Nanobody variants against thiosulfate sulfurtransferase PspE

The target was the thiosulfate sulfurtransferase PspE from the Chryseobacterium group.

Target sequence: MRVKVNALILISVFALSSCKTQVLPENTVQTDIKQVVNSADVVLVDVRIPEQYAEATAKDAVNIPLAELSNNIDSLKGKKVVVFCNKGIQADQAVEILKKKGVDVYDGTTWKNVKAIQEEK

Starting nanobody, numbered sequentially along the chain: QVQLQESGGGLVQAGGSLRLSCAASERISSMLQIGWYRQAPGKEREFVATIVTFDITIYADSVKGRFTISRDNAKNTVYLQMNSLKPEDTAVYYCAAAATRGDEFKQYWGQGTQVTVSS

Predicted starting complex, target first:
Amino acid sequence: MRVKVNALILISVFALSSCKTQVLPENTVQTDIKQVVNSADVVLVDVRIPEQYAEATAKDAVNIPLAELSNNIDSLKGKKVVVFCNKGIQADQAVEILKKKGVDVYDGTTWKNVKAIQEEK
Amino acid sequence: QVQLQESGGGLVQAGGSLRLSCAASERISSMLQIGWYRQAPGKEREFVATIVTFDITIYADSVKGRFTISRDNAKNTVYLQMNSLKPEDTAVYYCAAAATRGDEFKQYWGQGTQVTVSS
Repeated sequence: MRVKVNALILISVFALSSCKTQVLPENTVQTDIKQVVNSADVVLVDVRIPEQYAEATAKDAVNIPLAELSNNIDSLKGKKVVVFCNKGIQADQAVEILKKKGVDVYDGTTWKNVKAIQEEK
Repeated sequence: QVQLQESGGGLVQAGGSLRLSCAASERISSMLQIGWYRQAPGKEREFVATIVTFDITIYADSVKGRFTISRDNAKNTVYLQMNSLKPEDTAVYYCAAAATRGDEFKQYWGQGTQVTVSS
């Protein structure tokens, strides 16, 4: 019993090491989006069209429409950037564009989510 | 209330240049964003160029390399230098500024200036 249990314990330890790496999130930054949104040096970027931005957006947000993002990446390098839109789909696209070019970008999903985070104080 | 006054529009031949000015009634250095939008007849208003916080300049794909946005804080004025103009640049150009006042987002618009580019 004891000698055979040692072999099973070793298998469980290896299985934990092997299997538990699969349950870890993919290469995830540990920074809380709440902390980033409320950071004094953040650039909050609404990637929606100008008409939607003009109606309402998160506090202190600027507008860079998704269609214009690829040609303005250099201006965002060296900044903490949070992108957001109406439903998160455009924000996912914006994250992909900016990450590919080395921008320190975070997905804020929607402008309402970012505004809610700002109001949680 | 922020007031924005555009000037410098007009008629110009394709390949020509114009410089638009936007004079603001309040300090432009306190704005989140100030810049230019345009609207051609029968089209939605579209983004052209803005200056945002930290002097970051953002350009529409269609104008990058031909248009330059700049500001003069002492004159409280934003400029749009428009070079290599094309007939498709024909539009009313609006100055717009965005600011947060307390918890409220506010956007301000000028009256617009006509730019007409003939072939």

All structures, and all gains, losses and neutral effects reported here, were computed rather than measured.

Variant 1. Logged Gln33Thr in CDR1 with Thr100Asp and Phe105Met in CDR3. Predicted affinity for the target: greatly worsened. In the starting binder, Gln33 hydrogen-bonded to the backbone of target Asn63, Thr100 lay against target Lys59 and hydrogen-bonded to target Asp60, and Phe105 rested on target Tyr53, Ala54 and Thr57. The variant could not be placed reliably, so its contacts were unknown. A shorter residue at 33 may have missed the backbone, and an acid at 100 may have repelled Asp60, but the effects could not be separated. The starting design remained the reference.

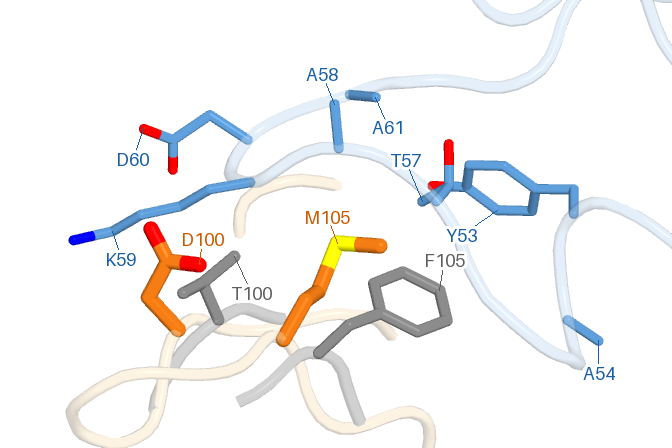
Phe105Met and Thr100Asp near target Tyr53, Ala54, Thr57, Lys59 and Asp60, with old side chains in gray, new ones in orange and target residues in blue. Each close-up shows one of several predicted models, with close polar atoms joined by dashes; the discussion ignores those that don't recur across predictions.

Variant 2. Under the Val52Leu mutation in CDR2, interaction with the target was predicted to be favoured. Valine had contacted only target Val62, whereas leucine reached both Val62 and Ile64. One more carbon probably let the side chain cover this hydrophobic stretch of strand more fully. Elsewhere, binder Ile56 gained contacts with target Val43 and Leu76, binder Glu44 no longer sat near the like charge of target Glu51, and binder Asp61 lost a backbone hydrogen bond to target Glu68. This variant became the reference.

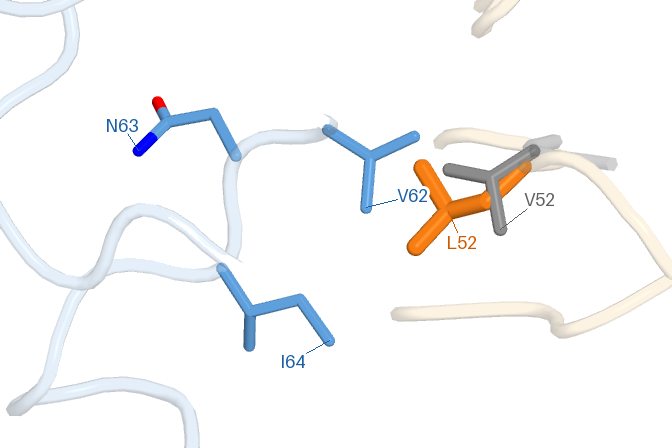
Val52Leu beside target Val62, Asn63 and Ile64.

Variant 3. With Gln33Tyr in CDR1, the binder's modelled hold on the target was much weaker. In the reference, Gln33 lay against target Tyr53 and hydrogen-bonded both to that residue and to the backbone of target Asn63. No dependable complex emerged with tyrosine. Its rigid ring probably could not fit where the slender glutamine had presented its amide to the target. The mutation was dropped.

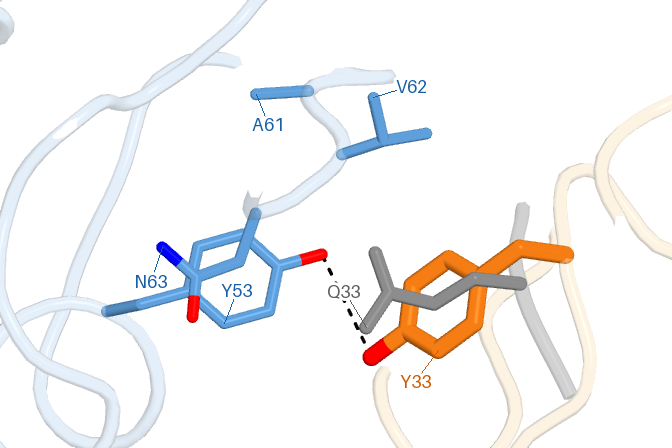
Gln33Tyr with target Tyr53, Ala61, Val62 and Asn63.

Variant 4. Our model estimated that Gly102Asp in CDR3 did not appreciably change binding. Glycine had only grazed target Lys59, and aspartate found no lasting partner. Nearby, binder Thr100 gained a hydrogen bond to target Asp60, and binder Asp103 formed a salt bridge with target Lys59. These brought no clear benefit, perhaps because water competes well for polar groups at the edge of an interface. The reference kept Gly102.

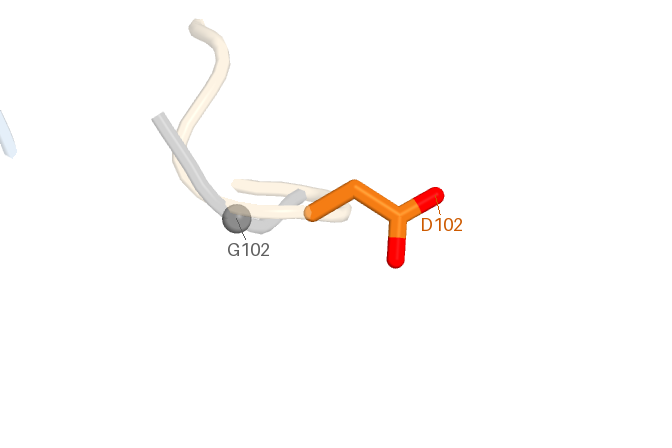
Gly102Asp, with no target residue close enough to be drawn.

Variant 5. Versus the reference, the combination of Leu52Asp and Ile58Asn in CDR2 with Phe105Met in CDR3 was predicted to bind far worse. Binder Leu52 had covered target Val62 and Ile64, binder Ile58 had met target Ile64 and Asn72, and binder Phe105 had sat on the patch around target Tyr53. The variant's position on the target was too uncertain to interpret. Putting a charge and an amide against hydrophobic side chains would plausibly be costly, since both must shed water, although no single mutation could be blamed. None was kept.

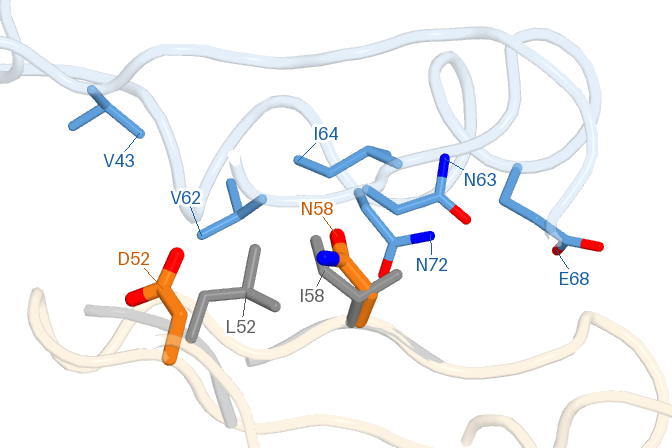
Ile58Asn and Leu52Asp, superimposed on the reference pose, near target Val62, Ile64 and Asn72.

Variant 6. The computed binding call for Leu32Phe in CDR1 with Gly102Leu and Phe105Lys in CDR3 was a large loss. In the reference, Leu32 leaned on target Asp60, Gly102 brushed target Lys59, and Phe105 contacted target Tyr53, Ala54 and Thr57. Modelling gave no trustworthy bound arrangement. Added bulk at 32 or 102, reduced loop flexibility without glycine, or the new charge at 105 could each have contributed. The reference stood.

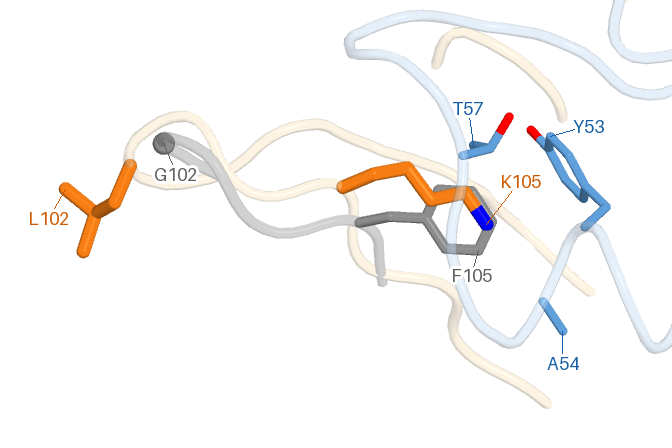
Phe105Lys and Gly102Leu, shown with target Tyr53, Ala54 and Thr57.

Variant 7. Logged Gln33Thr in CDR1, Tyr59Asn in CDR2 and Thr100Glu in CDR3. Expected affinity: sharply worsened. Binder Gln33 had engaged target Tyr53 and Asn63, the backbone of binder Tyr59 had bonded to target Asn72, and binder Thr100 had touched target Lys59. No convincing pose was available for comparison. Like variant 1, this one paired threonine at 33 with an acid near target Asp60, which suggested a shared cause without isolating one. All three mutations were set aside.

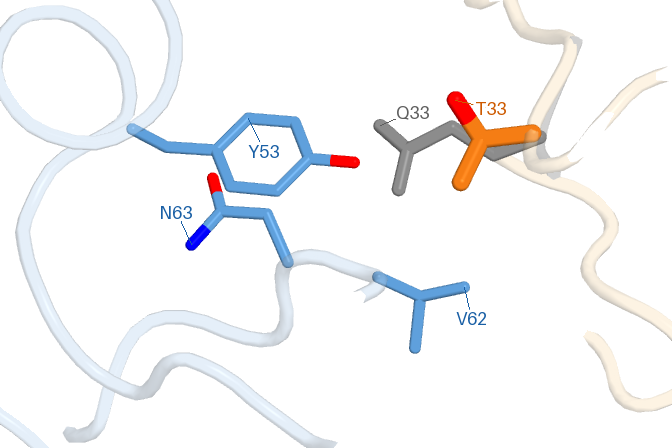
Gln33Thr, overlaid on the reference pose, with target Tyr53, Val62 and Asn63.

Variant 8. Under the Thr53Arg mutation in CDR2, the predicted interaction was essentially unaffected. Threonine had scarcely reached target Val62, while the longer arginine lay against it. The added contact may have been offset by the cost of restraining a flexible, charged side chain next to a nonpolar one. Binder Thr53 was retained.

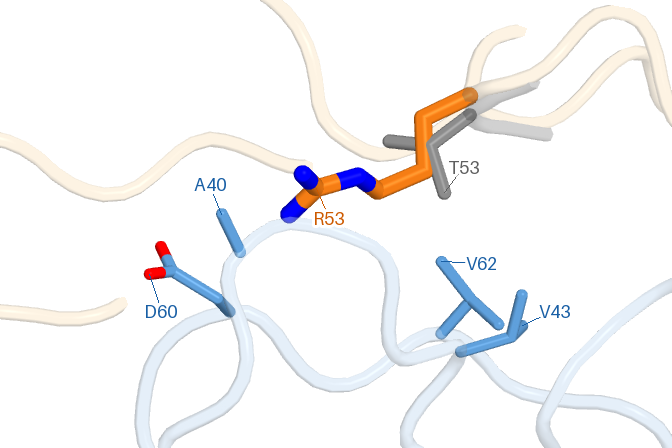
Thr53Arg near target Ala40, Val43, Asp60 and Val62.

Variant 9. With Leu52Phe in CDR2 and Thr100Arg and Phe105Arg in CDR3, the binder's computed hold was weaker. Phe52 reached the same target residues as leucine, Val62 and Ile64. Arg100 formed a salt bridge with target Asp60 but also pressed against the positively charged target Lys59. Arg105 hydrogen-bonded to the backbone of target Tyr53 and stayed against Tyr53 and Thr57, while losing target Ala54. Charge repulsion, an awkward ring at 52 or a poorer fit at 105 may have outweighed the new polar bonds. The reference was unchanged.

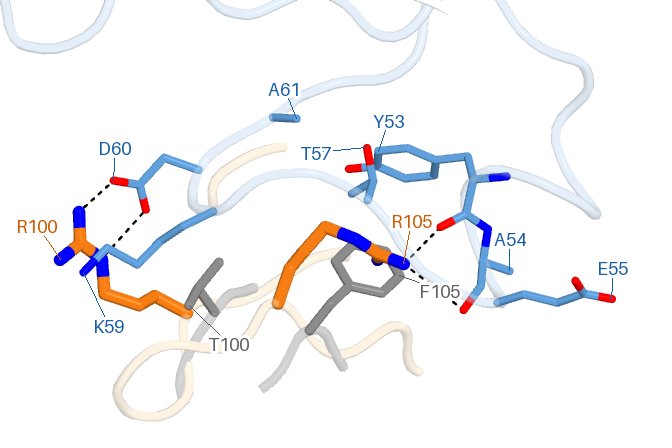
Phe105Arg and Thr100Arg among target Tyr53, Ala54, Thr57, Lys59 and Asp60.

Variant 10. Our model estimated that Gln33Leu in CDR1 greatly diminished binding. The variant did not settle into a credible complex. Leucine is close to glutamine in size, but its side chain cannot make the hydrogen bonds that Gln33 had made to target Tyr53 and the Asn63 backbone. Together with the tyrosine result, this suggested that the site needed both the shape and the polar tip of glutamine. Gln33 stayed.

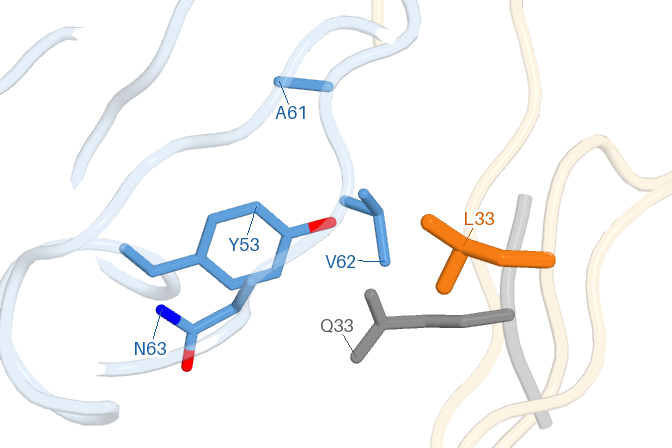
Gln33Leu beside target Tyr53, Ala61, Val62 and Asn63.

Variant 11. Versus the reference, Phe54Gly in CDR2 was predicted to bind about equally well. The ring had touched target Asp41, Val43 and Lys79, and glycine kept no stable contact. Binder Ile56 also lost touch with target Leu76. In exchange, binder Asp61 gained a backbone hydrogen bond to target Glu68, and the two CDR3 polar contacts seen in variant 4 appeared. Either the ring contributed little on this partly charged surface, or the new bonds made up for it. Phe54 remained in the reference.

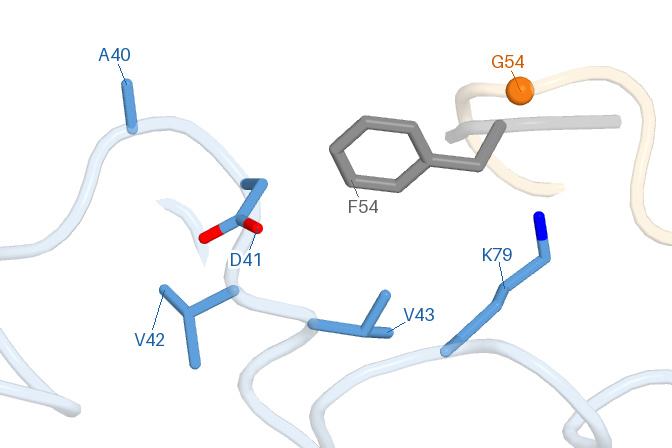
Phe54Gly with target Ala40, Asp41, Val42, Val43 and Lys79.

Variant 12. The modelled binding call for Gly102Asn in CDR3 was no real change. The glancing contact of glycine with target Lys59 was gone, and asparagine engaged nothing consistently. As in variant 4, binder Thr100 bonded to target Asp60 and binder Asp103 paired with target Lys59. The similar behaviour of an acid and an amide suggested that small polar side chains here stayed outside the interface. The mutation was not carried forward.

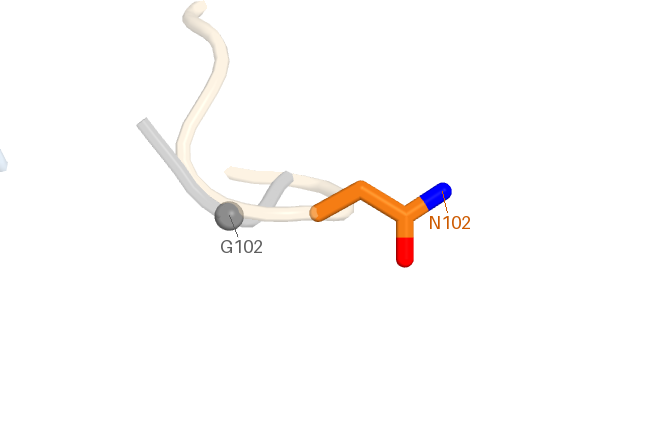
Gly102Asn, with no target residue near enough to appear.

Variant 13. Logged Phe105Gln in CDR3. Predicted affinity for the target: improved. Phenylalanine had rested on target Tyr53, Ala54 and Thr57 without hydrogen bonding. Glutamine stayed against Tyr53 and hydrogen-bonded both to it and to the backbone of target Ala61, while binder Thr100 gained a bond to target Asp60. A neutral amide, able to donate and accept hydrogen bonds, apparently suited the polar groups at this junction of helix and loop better than a ring did. This variant, carrying Leu52 and Gln105, became the reference.

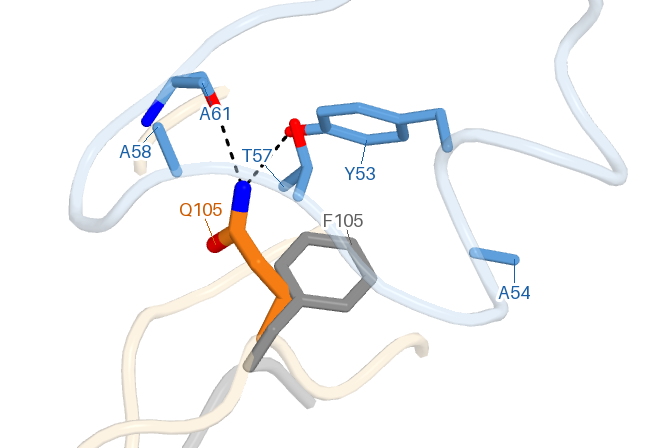
Phe105Gln among target Tyr53, Ala54, Thr57, Ala58 and Ala61.

Variant 14. Under the Leu52Tyr mutation in CDR2, interaction with the target was predicted to be disfavoured. Tyrosine kept leucine's contacts with target Val62 and Ile64, and it also touched target Asn63 and hydrogen-bonded to its backbone. The contacts alone therefore did not explain the loss. A bulky, flat ring may have fitted less comfortably than a branched aliphatic chain, a reading also compatible with Phe52 in variant 9. Leu52 was kept.

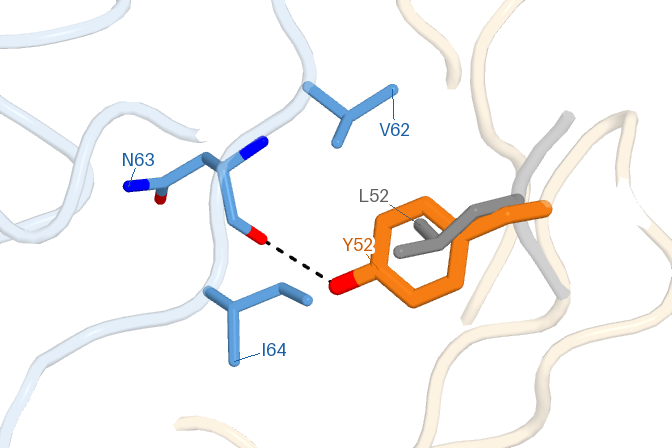
Leu52Tyr beside target Val62, Asn63 and Ile64.

Variant 15. With Ala99Ile in CDR3, the binder's expected hold was about the same. Neither side chain made a persistent contact with the target, which probably explained why the extra bulk was tolerated. Binder Ala98 gained a contact with target Tyr53, while binder Phe54 lost one with target Lys79. The reference retained Ala99.

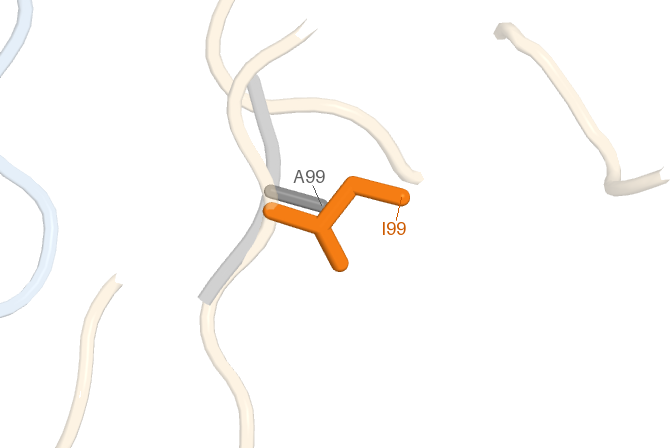
Ala99Ile, with no target residue within drawing range.

Variant 16. Our model estimated that Gln107Leu in CDR3 left binding roughly unchanged. Both side chains rested on target Ala54, so this contact did not seem to need an amide. Binder Ala98 gained contact with target Tyr53 as binder Gln33 ceased to lie against it. Binder Phe54 also parted from target Lys79, and binder Asp61 lost its hydrogen bond to target Asn71. Gln107 stayed in the reference.

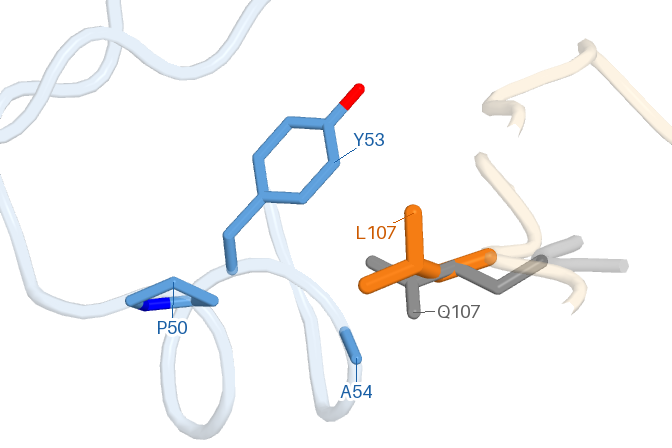
Gln107Leu near target Pro50, Tyr53 and Ala54.

Variant 17. Versus the reference, the combination of Thr57Ile and Tyr59Lys in CDR2 with Thr100Arg in CDR3 was predicted to bind better. Binder positions 57 and 59 kept their backbone hydrogen bonds to target Ser75 and Asn72, respectively. Where Thr100 had touched target Lys59 and hydrogen-bonded to target Asp60, Arg100 formed a salt bridge with Asp60, without the close approach to target Lys59 seen in variant 9. Binder Ala98 gained contact with target Tyr53, binder Gln105 stopped lying against that ring but still bonded to it, and binder Phe54 lost target Lys79. The salt bridge was a plausible contributor, but none of the three mutations was tested alone. All were carried forward.

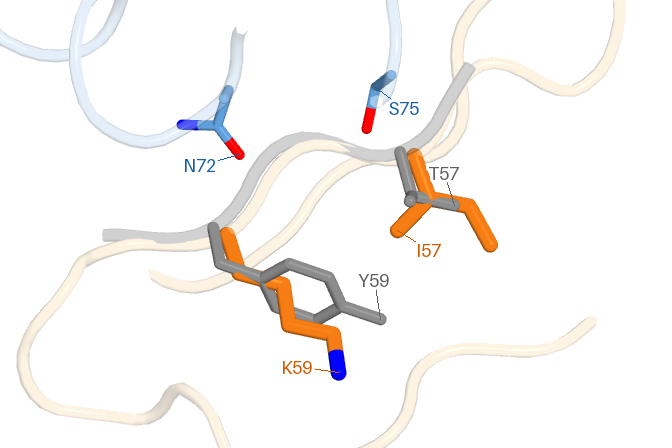
Tyr59Lys and Thr57Ile with target Asn72 and Ser75.

Variant 17 was the best design overall and was predicted to bind far better than the start, with a confidently modelled interface. It carried Val52Leu, Thr57Ile, Tyr59Lys, Thr100Arg and Phe105Gln.

Final sequence: QVQLQESGGGLVQAGGSLRLSCAASERISSMLQIGWYRQAPGKEREFVATILTFDIIIKADSVKGRFTISRDNAKNTVYLQMNSLKPEDTAVYYCAAAARRGDEQKQYWGQGTQVTVSS

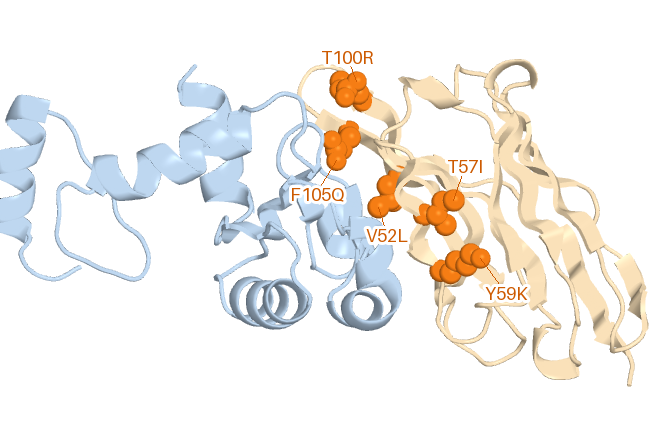
The whole final complex, with the target in pale blue, the binder in pale orange and the side chains that differ from the start as orange spheres.

Against this target, the predictions favoured a binder with neutral amides beside an aliphatic patch. Glutamine suited binder positions 33 and 105, where it engaged target Tyr53 and reached the target backbone, at Asn63 from position 33 and at Asp60 and Ala61 from position 105. Leucine was the best residue tried at binder position 52, over target Val62 and Ile64. Binder Ile56 and Ile58 extended that patch, though neither was tested alone. Arginine at 100 could pair with target Asp60, but it appeared in both a gain and a loss, and may help only when clear of target Lys59. Binder positions 57 and 59 bonded through their backbones and accepted new side chains, while the single mutations tried at 53, 54, 99, 102 and 107 made little difference.

The predictions argued most clearly against replacing binder Gln33, and also against tyrosine at 52. On the weaker evidence of combined mutations, they disfavoured aspartate or phenylalanine at 52, asparagine at 58, an acid at 100, and methionine or a positive charge at 105.